Mutating a minibinder against a bacterial transposase

The target is a bacterial IS204/IS1001/IS1096/IS1165 transposase DDE domain-containing protein, or possibly one domain of it. The site considered here is mostly helical, includes a short loop, and mixes nonpolar, polar and charged side chains.

Target sequence: MRQLNNSRYFHDFSLNLHLDFTWVYNEVIDKIRRREWRQVEEEDKPFIKGQRFNLFMNVENLTPKREISLHELLSMNEDLNQAYILKDMLRQLWTYTYKACSSRFLDKWIELAKDTDIDELKRFENGLNRAREGLLSYCQHRITSAKIEALNGVIK

Starting binder sequence: MSLKEKYQELLNEFSKPDAEVRKLSKKGRKKMRKLAKEDEKALKKKDKKAARKANKEALELLDEV

The predicted pose of the binder on its target:
């Protein structure tokens, strides 16, 4: 968690942050959270369900109390911890202005995601491959409404 | 190596946006901007071959650093 502060470059791009949060959260983070929810004892289920907001938000927007709760969850579930780290890291993709630079970053991100061997990430990676050109073009040419719309259509 | 350690190494390598472009000479940075415009023009025309060529040249330019 300490290293997440270095990813602050994302804060000023609200449209990009929204697209960023919804896609990886829905396809990876929330699915892993629901998988953990199914596996824990009944007494722990409210704790897992209560983490949805904490997992969705960027860590810098969490209150100290919520950040502590999130850290507790991530210490209990290594798949969720790894996926959360990768979600935060992927936010850096939106800071690049050159497609060549963002392409090299994305390749490295995909390599790290493969190393986790987490099923939800493997499926997400397939979606990334289909959306790759749109994502990288956004990085180089800045988002327009048309580019955002095309990207949303591919990801869904 | 743990995912956290791998993440830290990636952050060190990519700690600033487009750091690799900043290492290029003034001439190299000008060429990188030109290739980015060529890529945009090619994509507007739906000319995937021209876009791939521009992107390949941009990657080769970064490899010179």
């Amino acid at each position: 968690m300490r290293q997440l502060n270095n990813s602050r470059y994302f804060h000023d791009f609200s449209l990009n942050l929204h697209l960023d949060f919804t896609w990886v959260y829905n396809e990876v983070i929330d699915k892993i959270r629901r998988r953990e929810w199914r596996q824990v004892e009944e007494e722990d289920k409210p704790f897992i369900k209560g983490q949805r907001f904490n997992l969705f938000m960027n860590v810098e927007n969490l209150t100290p109390k919520r950040e502590i709760s999130l850290h507790e969850l991530l210490s209990m579930n290594e798949d969720l911890n790894q996926a959360y780290i990768l979600k935060d890291m992927l936010r850096q993709l939106w800071t690049y202005t050159y497609k060549a630079c963002s392409s090299r970053f994305l390749d490295k991100w995909i390599e790290l995601a493969k190393d986790t061997d987490i099923d939800e990430l493997k499926r997400f990676e397939n979606g990334l491959n289909r959306a790759r050109e749109g994502l990288l073009s956004y990085c180089q040419h800045r988002i327009t409404s048309a580019k955002i719309e095309a990207l949303n259509g591919v990801i869904k | 190596m743990s995912l956290k350690e791998k993440y830290q190494e990636l952050l060190n390598e990519f700690s600033k946006p487009d750091a690799e472009v900043r290492k290029l000479s003034k001439k190299g940075r000008k060429k990188m901007r030109k290739l980015a415009k060529e890529d945009e023009k090619a994509l507007k025309k739906k000319d995937k071959k021209a876009a791939r060529k521009a992107n390949k040249e941009a990657l080769e330019l970064l490899d010179e650093v």

The binder has 65 residues, and below, residues numbered up to 65 are the binder's while higher numbers are the target's. All structures are computer models, and the effects on binding are predicted from them rather than measured. The starting design, which the modelling cannot place reliably on the target, serves as the first lead.

What does Ala36Thr, in the binder's third helix, do?

Prediction: Affinity is about the same. Neither alanine nor the slightly larger, more polar threonine gives a dependable placement, so there are no contacts to compare.

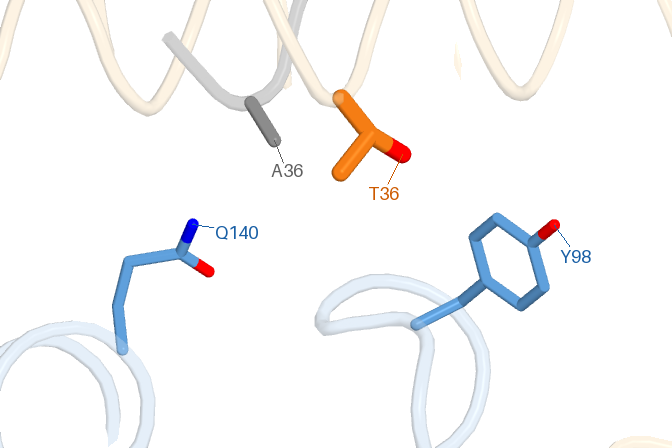
Ala36Thr is shown with the old side chain in gray, the new one in orange, and target Tyr98 and Gln140 in blue. Dashes in these pictures mark polar contacts in a single prediction; the text goes by what most predictions agree on, which may be fewer bonds.

How does Leu10Lys, in the first helix, fare?

Prediction: The mutant is expected to bind better and becomes the current lead. The binder now has a defined placement, but Lys10 makes no consistent contact with the target, so its own contacts do not explain the gain.

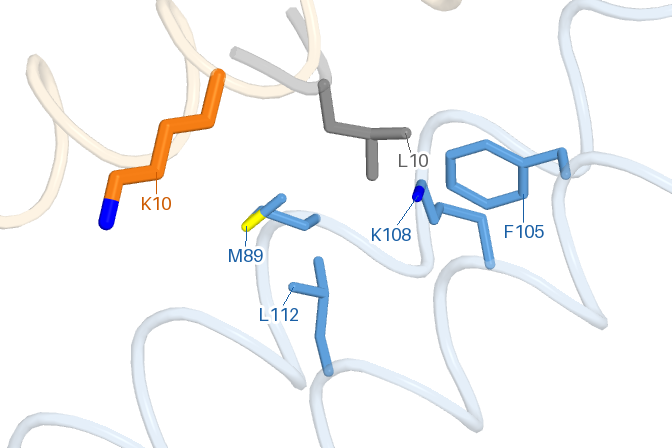
Leu10Lys is shown with target Met89, Phe105, Lys108 and Leu112.

What happens when Lys10Phe is paired with Glu40Asn in the third helix?

Prediction: Affinity is much higher, and both mutations are carried forward. Phe10 nestles against target Met89, Phe105, Lys108, Trp109 and Leu112, a largely nonpolar patch suited to an aromatic ring. Asn40 keeps glutamate's contact with Thr144 and adds hydrogen bonds to Gln140, including its backbone. The start of the first helix also trades contacts at Ile85 and Asp88 for Leu112 and Asp115, where Lys6 forms a salt bridge. Either mutation, or both, could account for the gain.

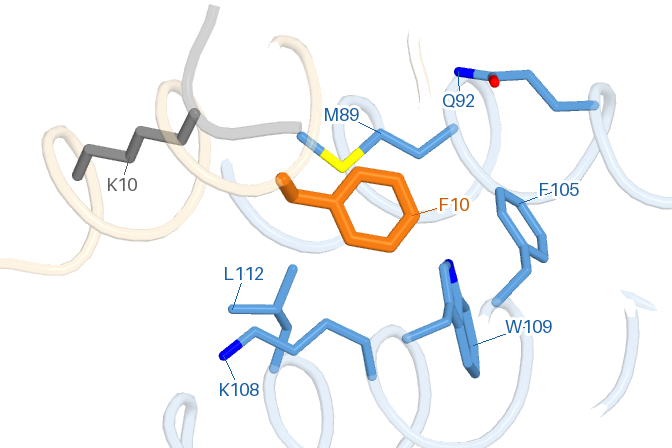
Lys10Phe is shown with target Met89, Phe105, Lys108, Trp109 and Leu112.

What follows from Tyr7Arg in the first helix?

Prediction: Affinity is lower than for the current lead. Tyr7 hydrogen-bonds to target Gln82 and lies against Ile85, Met89 and Leu112. Arginine retains only Ile85 and Met89, and Leu11 loses its contact with Met89. A flexible, charged chain probably fits this surface less well than a ring.

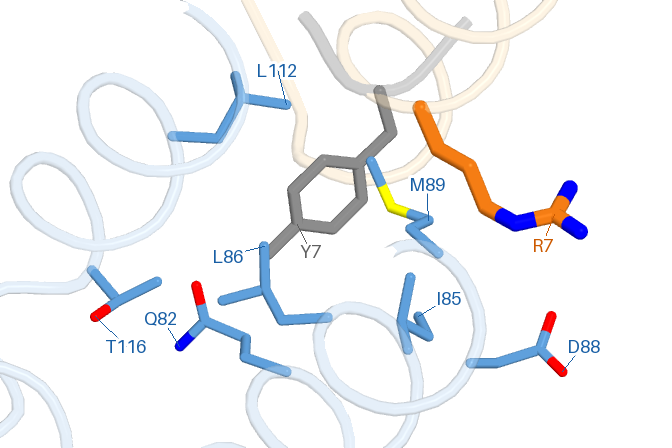
Tyr7Arg is shown with target Gln82, Ile85, Met89 and Leu112.

How about Phe14Leu, in the loop after the first helix?

Prediction: This is expected to weaken binding greatly. Phe14 rests against target Arg104, Phe105 and Lys108. Leucine gives these up for a backbone hydrogen bond to Tyr96, and Tyr7 loses Gln82. Nonpolar character alone seems insufficient here.

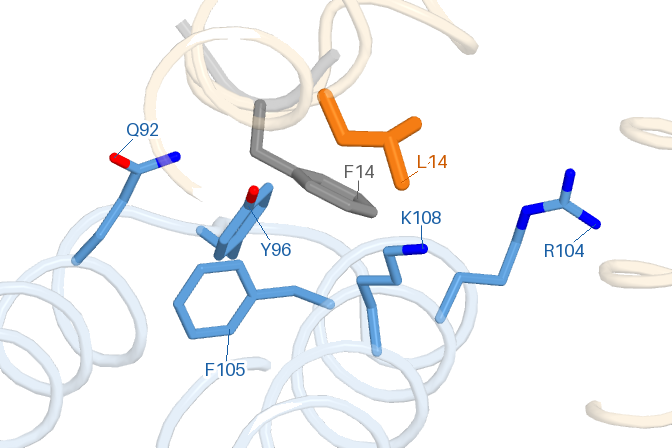
Phe14Leu is shown with target Tyr96, Arg104, Phe105 and Lys108.

What does the charge reversal Asp63Lys do in the fourth helix?

Prediction: Affinity is higher, and this mutant becomes the current lead. The salt bridge from Asp63 to target Arg104 disappears, as does Leu62's contact with that arginine, and Lys63 finds no lasting partner. Binder Glu13 pairs with Arg104 instead, so the benefit may be indirect, arising from this exchange of partners.

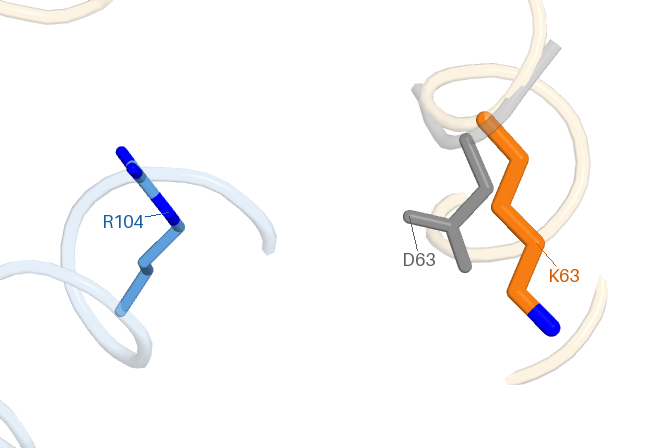
Asp63Lys is shown with target Arg104.

How do Leu3Ser in the first helix and Asn55Leu in the fourth perform together?

Prediction: The pair is expected to bind worse. Serine exchanges leucine's packing against target Asp115 and Thr116 for a hydrogen bond to Gln82. Leu55 reaches Lys99 and Ala100, whereas asparagine only grazes Lys99. The added contacts apparently do not compensate, though neither mutation can be singled out.

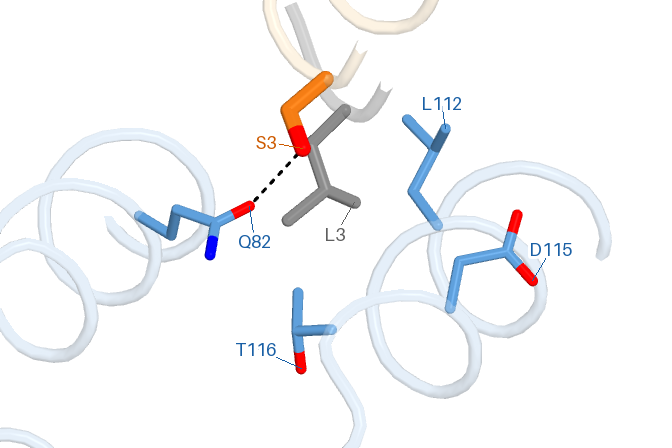
Leu3Ser is shown with target Gln82, Leu112, Asp115 and Thr116.

What is the effect of Phe14Asp?

Prediction: Affinity is far lower. In the current lead, Phe14 has a backbone hydrogen bond to target Gln92 as well as its packing against Arg104, Phe105 and Lys108. Aspartate holds none of these. Despite their positive charges, Arg104 and Lys108 seem to serve this position as a packing surface.

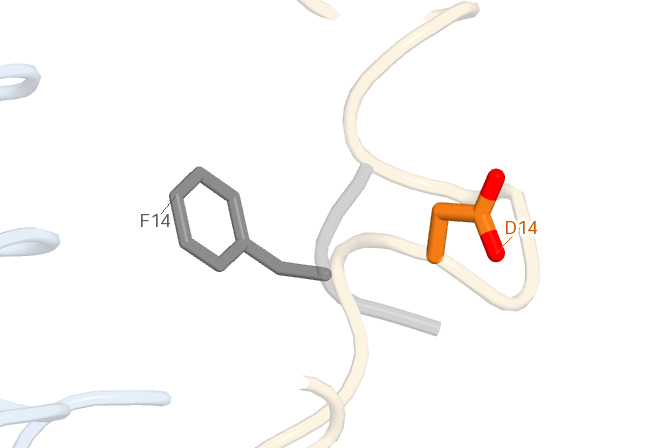
Phe14Asp is shown with the old binder laid onto the new pose and no target residue close enough to draw.

What comes of combining Phe14Met with Asn40Gly?

Prediction: The mutant is expected to bind much worse. Methionine only brushes target Arg104 and Phe105, glycine loses the hydrogen bonds to Gln140, and the binder shifts on the target. Two parts of the interface change at once, so their shares of the loss are unknown.

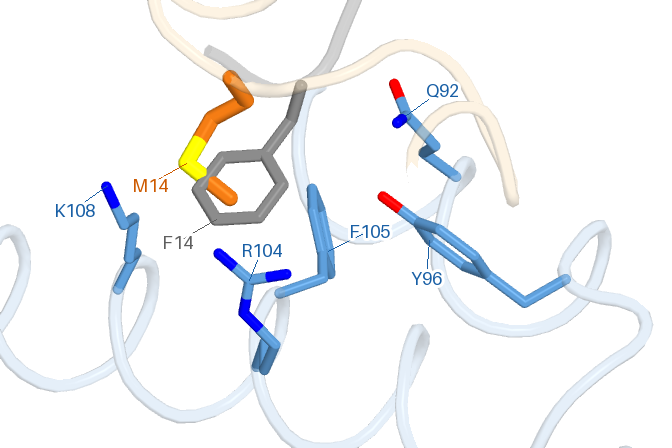
Phe14Met is shown with target Gln92, Arg104, Phe105 and Lys108.

How does Leu11Met, in the first helix, fare alongside Ala36Asp?

Prediction: Affinity is much lower. Met11 touches target Met89 just as leucine does. Asp36 keeps alanine's contact with Tyr98 and its backbone hydrogen bond to Gln140, and adds a bond to the Lys99 backbone. However, it no longer packs against Gln140, Asp39 and Asn40 each lose a hydrogen bond there, and Lys37 leaves Ile143. Disturbance around position 36 is a plausible cause, but Met11 may contribute.

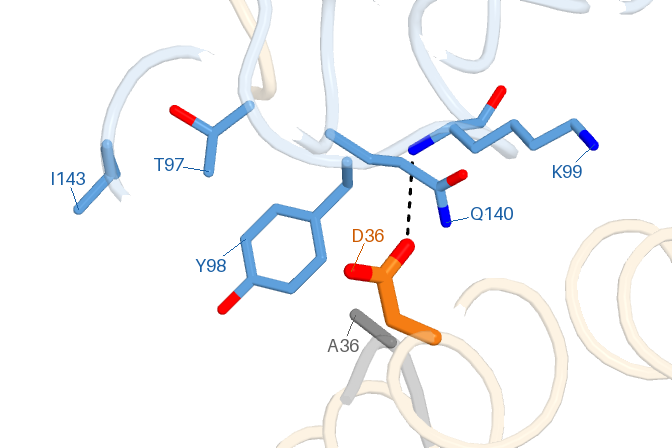
Ala36Asp is shown with target Tyr98, Lys99, Gln140 and Ile143.

What does Ala36Val do?

Prediction: It is expected to weaken binding. Valine still sits against target Tyr98 and Gln140, but the backbone hydrogen bond to Gln140 goes. Asn40 also loses part of its hold on Gln140, and Lys37 loses Ile143. The branched side chain may keep the helix from approaching closely.

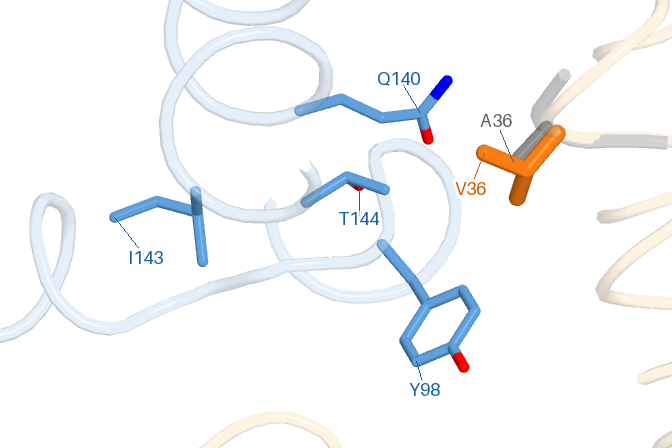
Ala36Val is shown with target Tyr98, Gln140, Ile143 and Thr144.

What changes with Leu43Tyr in the third helix?

Prediction: Affinity is essentially unchanged, and the current lead stays. Leucine skims target Lys99 and Ser137, while tyrosine settles against Ser137 and His141, and Asn40 also reaches His141. These extra contacts bring no clear benefit.

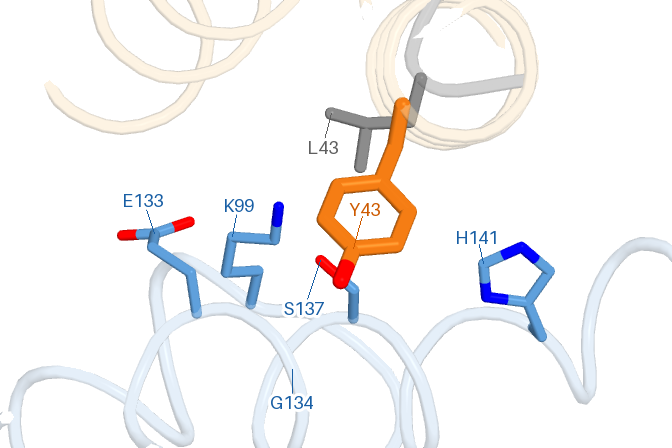
Leu43Tyr is shown with target Lys99, Ser137 and His141.

What happens with Pro17Leu, in the loop after the first helix, plus Leu43Glu?

Prediction: The mutant is expected to bind far worse. Pro17 lies against target Thr95 and Tyr96, while Leu43 is peripheral. With both replaced, the binder cannot be placed reliably, leaving no new contacts to interpret.

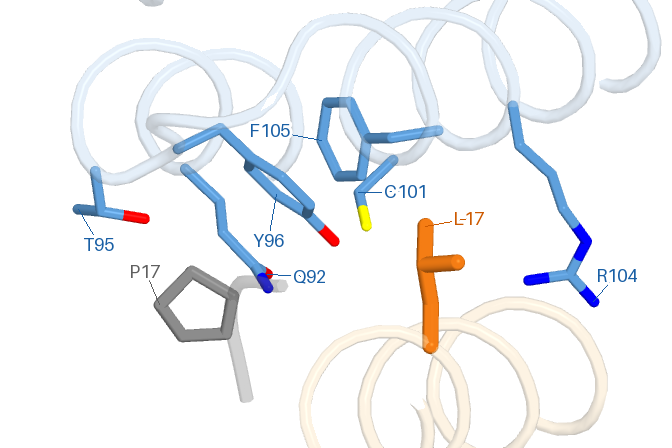
Pro17Leu from the double mutant is laid onto the earlier pose, with target Thr95, Tyr96, Cys101 and Phe105.

And what does Pro17Leu do alone?

Prediction: Affinity is again far lower. The binder has no dependable placement, so this mutation suffices without Leu43Glu. Proline restricts the backbone and may shape the loop to meet target Thr95 and Tyr96.

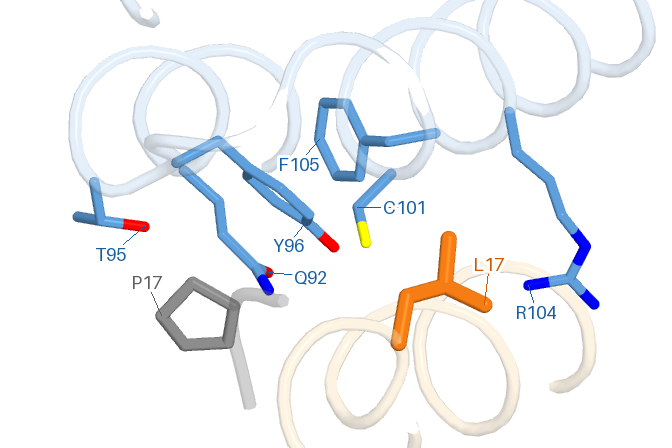
Pro17Leu alone is laid onto the earlier pose, with target Thr95, Tyr96, Cys101 and Phe105.

How does the neighboring loop mutation Lys16Gln fare?

Prediction: Affinity stays about level, and the mutation is not kept. Lysine has only glancing contact with target Gln92 and Tyr96, and glutamine with Tyr96 alone, so the charge seems to matter little.

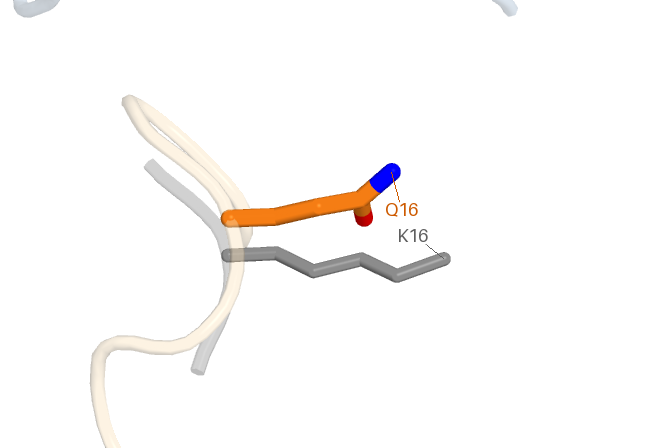
Lys16Gln is shown with no target residue close enough to draw.

What is the effect of Leu3Phe?

Prediction: The mutant is expected to bind about as well as the current lead, which stays. Phenylalanine keeps target Thr116, leaves Asp115, and spreads over Gln82, Ile85, Leu86 and Leu112. Meanwhile Tyr7 loses Gln82 and Leu112, suggesting that the two rings compete for one surface.

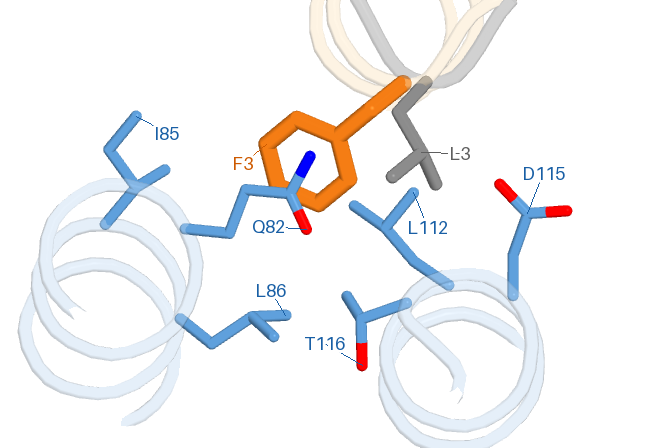
Leu3Phe is shown with target Gln82, Ile85, Leu86, Leu112 and Thr116.

How do Phe10Tyr and Phe14Leu perform together?

Prediction: They are expected to weaken binding greatly. Tyr10 keeps target Phe105 and Lys108 but loses Met89, Trp109 and Leu112. Leu14 gives up phenylalanine's packing and merely grazes Gln92 and Tyr96. A hydroxyl may suit the nonpolar patch poorly, but Phe14Leu alone is very costly in an earlier lead, so tyrosine's share is uncertain.

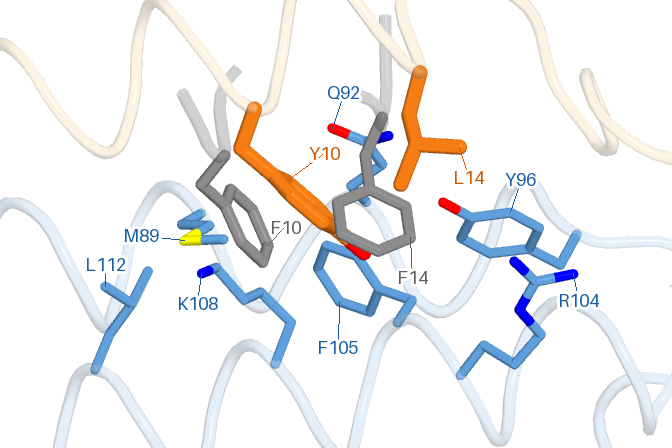
Phe10Tyr and Phe14Leu are shown with target Met89, Tyr96, Arg104, Phe105, Lys108 and Leu112.

The best design overall carries Leu10Phe, Glu40Asn and Asp63Lys. It is predicted to bind far better than the start, and its interface is modelled with confidence.

Final binder sequence: MSLKEKYQEFLNEFSKPDAEVRKLSKKGRKKMRKLAKEDNKALKKKDKKAARKANKEALELLKEV

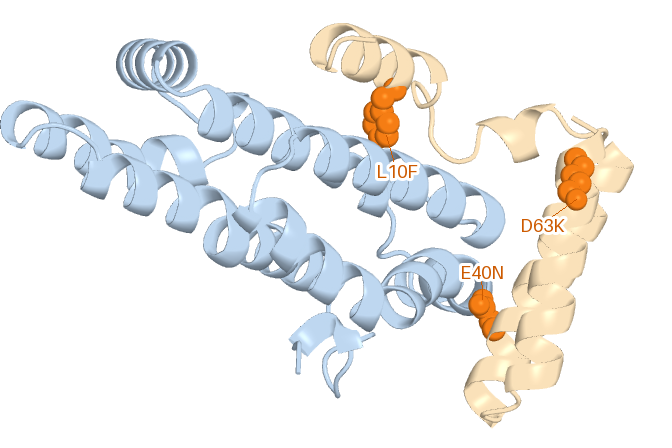
The final complex shows the target in pale blue, the binder in pale orange, and the side chains that differ from the start as orange spheres.

Against this target, the predictions favor aromatic side chains along the first helix and the following loop: Tyr7 by target Gln82 and Ile85, Phe10 on the patch around Met89 and Trp109, and Phe14 against Arg104, Phe105 and Lys108. They favor proline at 17 beside Thr95 and Tyr96, a small residue at 36 against Tyr98, and probably a hydrogen-bonding side chain such as asparagine at 40 for Gln140. Salt bridges complete the modelled interface, joining Lys6 to Asp115, Asp39 to Lys99, and Glu13 and Glu20 to Arg104, with lysine preferred over aspartate at 63.

The predictions argue against arginine at 7, losing the ring at 14, leucine at 17, and added bulk at 36 in this binding arrangement. Positions 3, 16 and 43 tolerate some change, but larger rings at 3 and 43 add contacts without raising predicted affinity.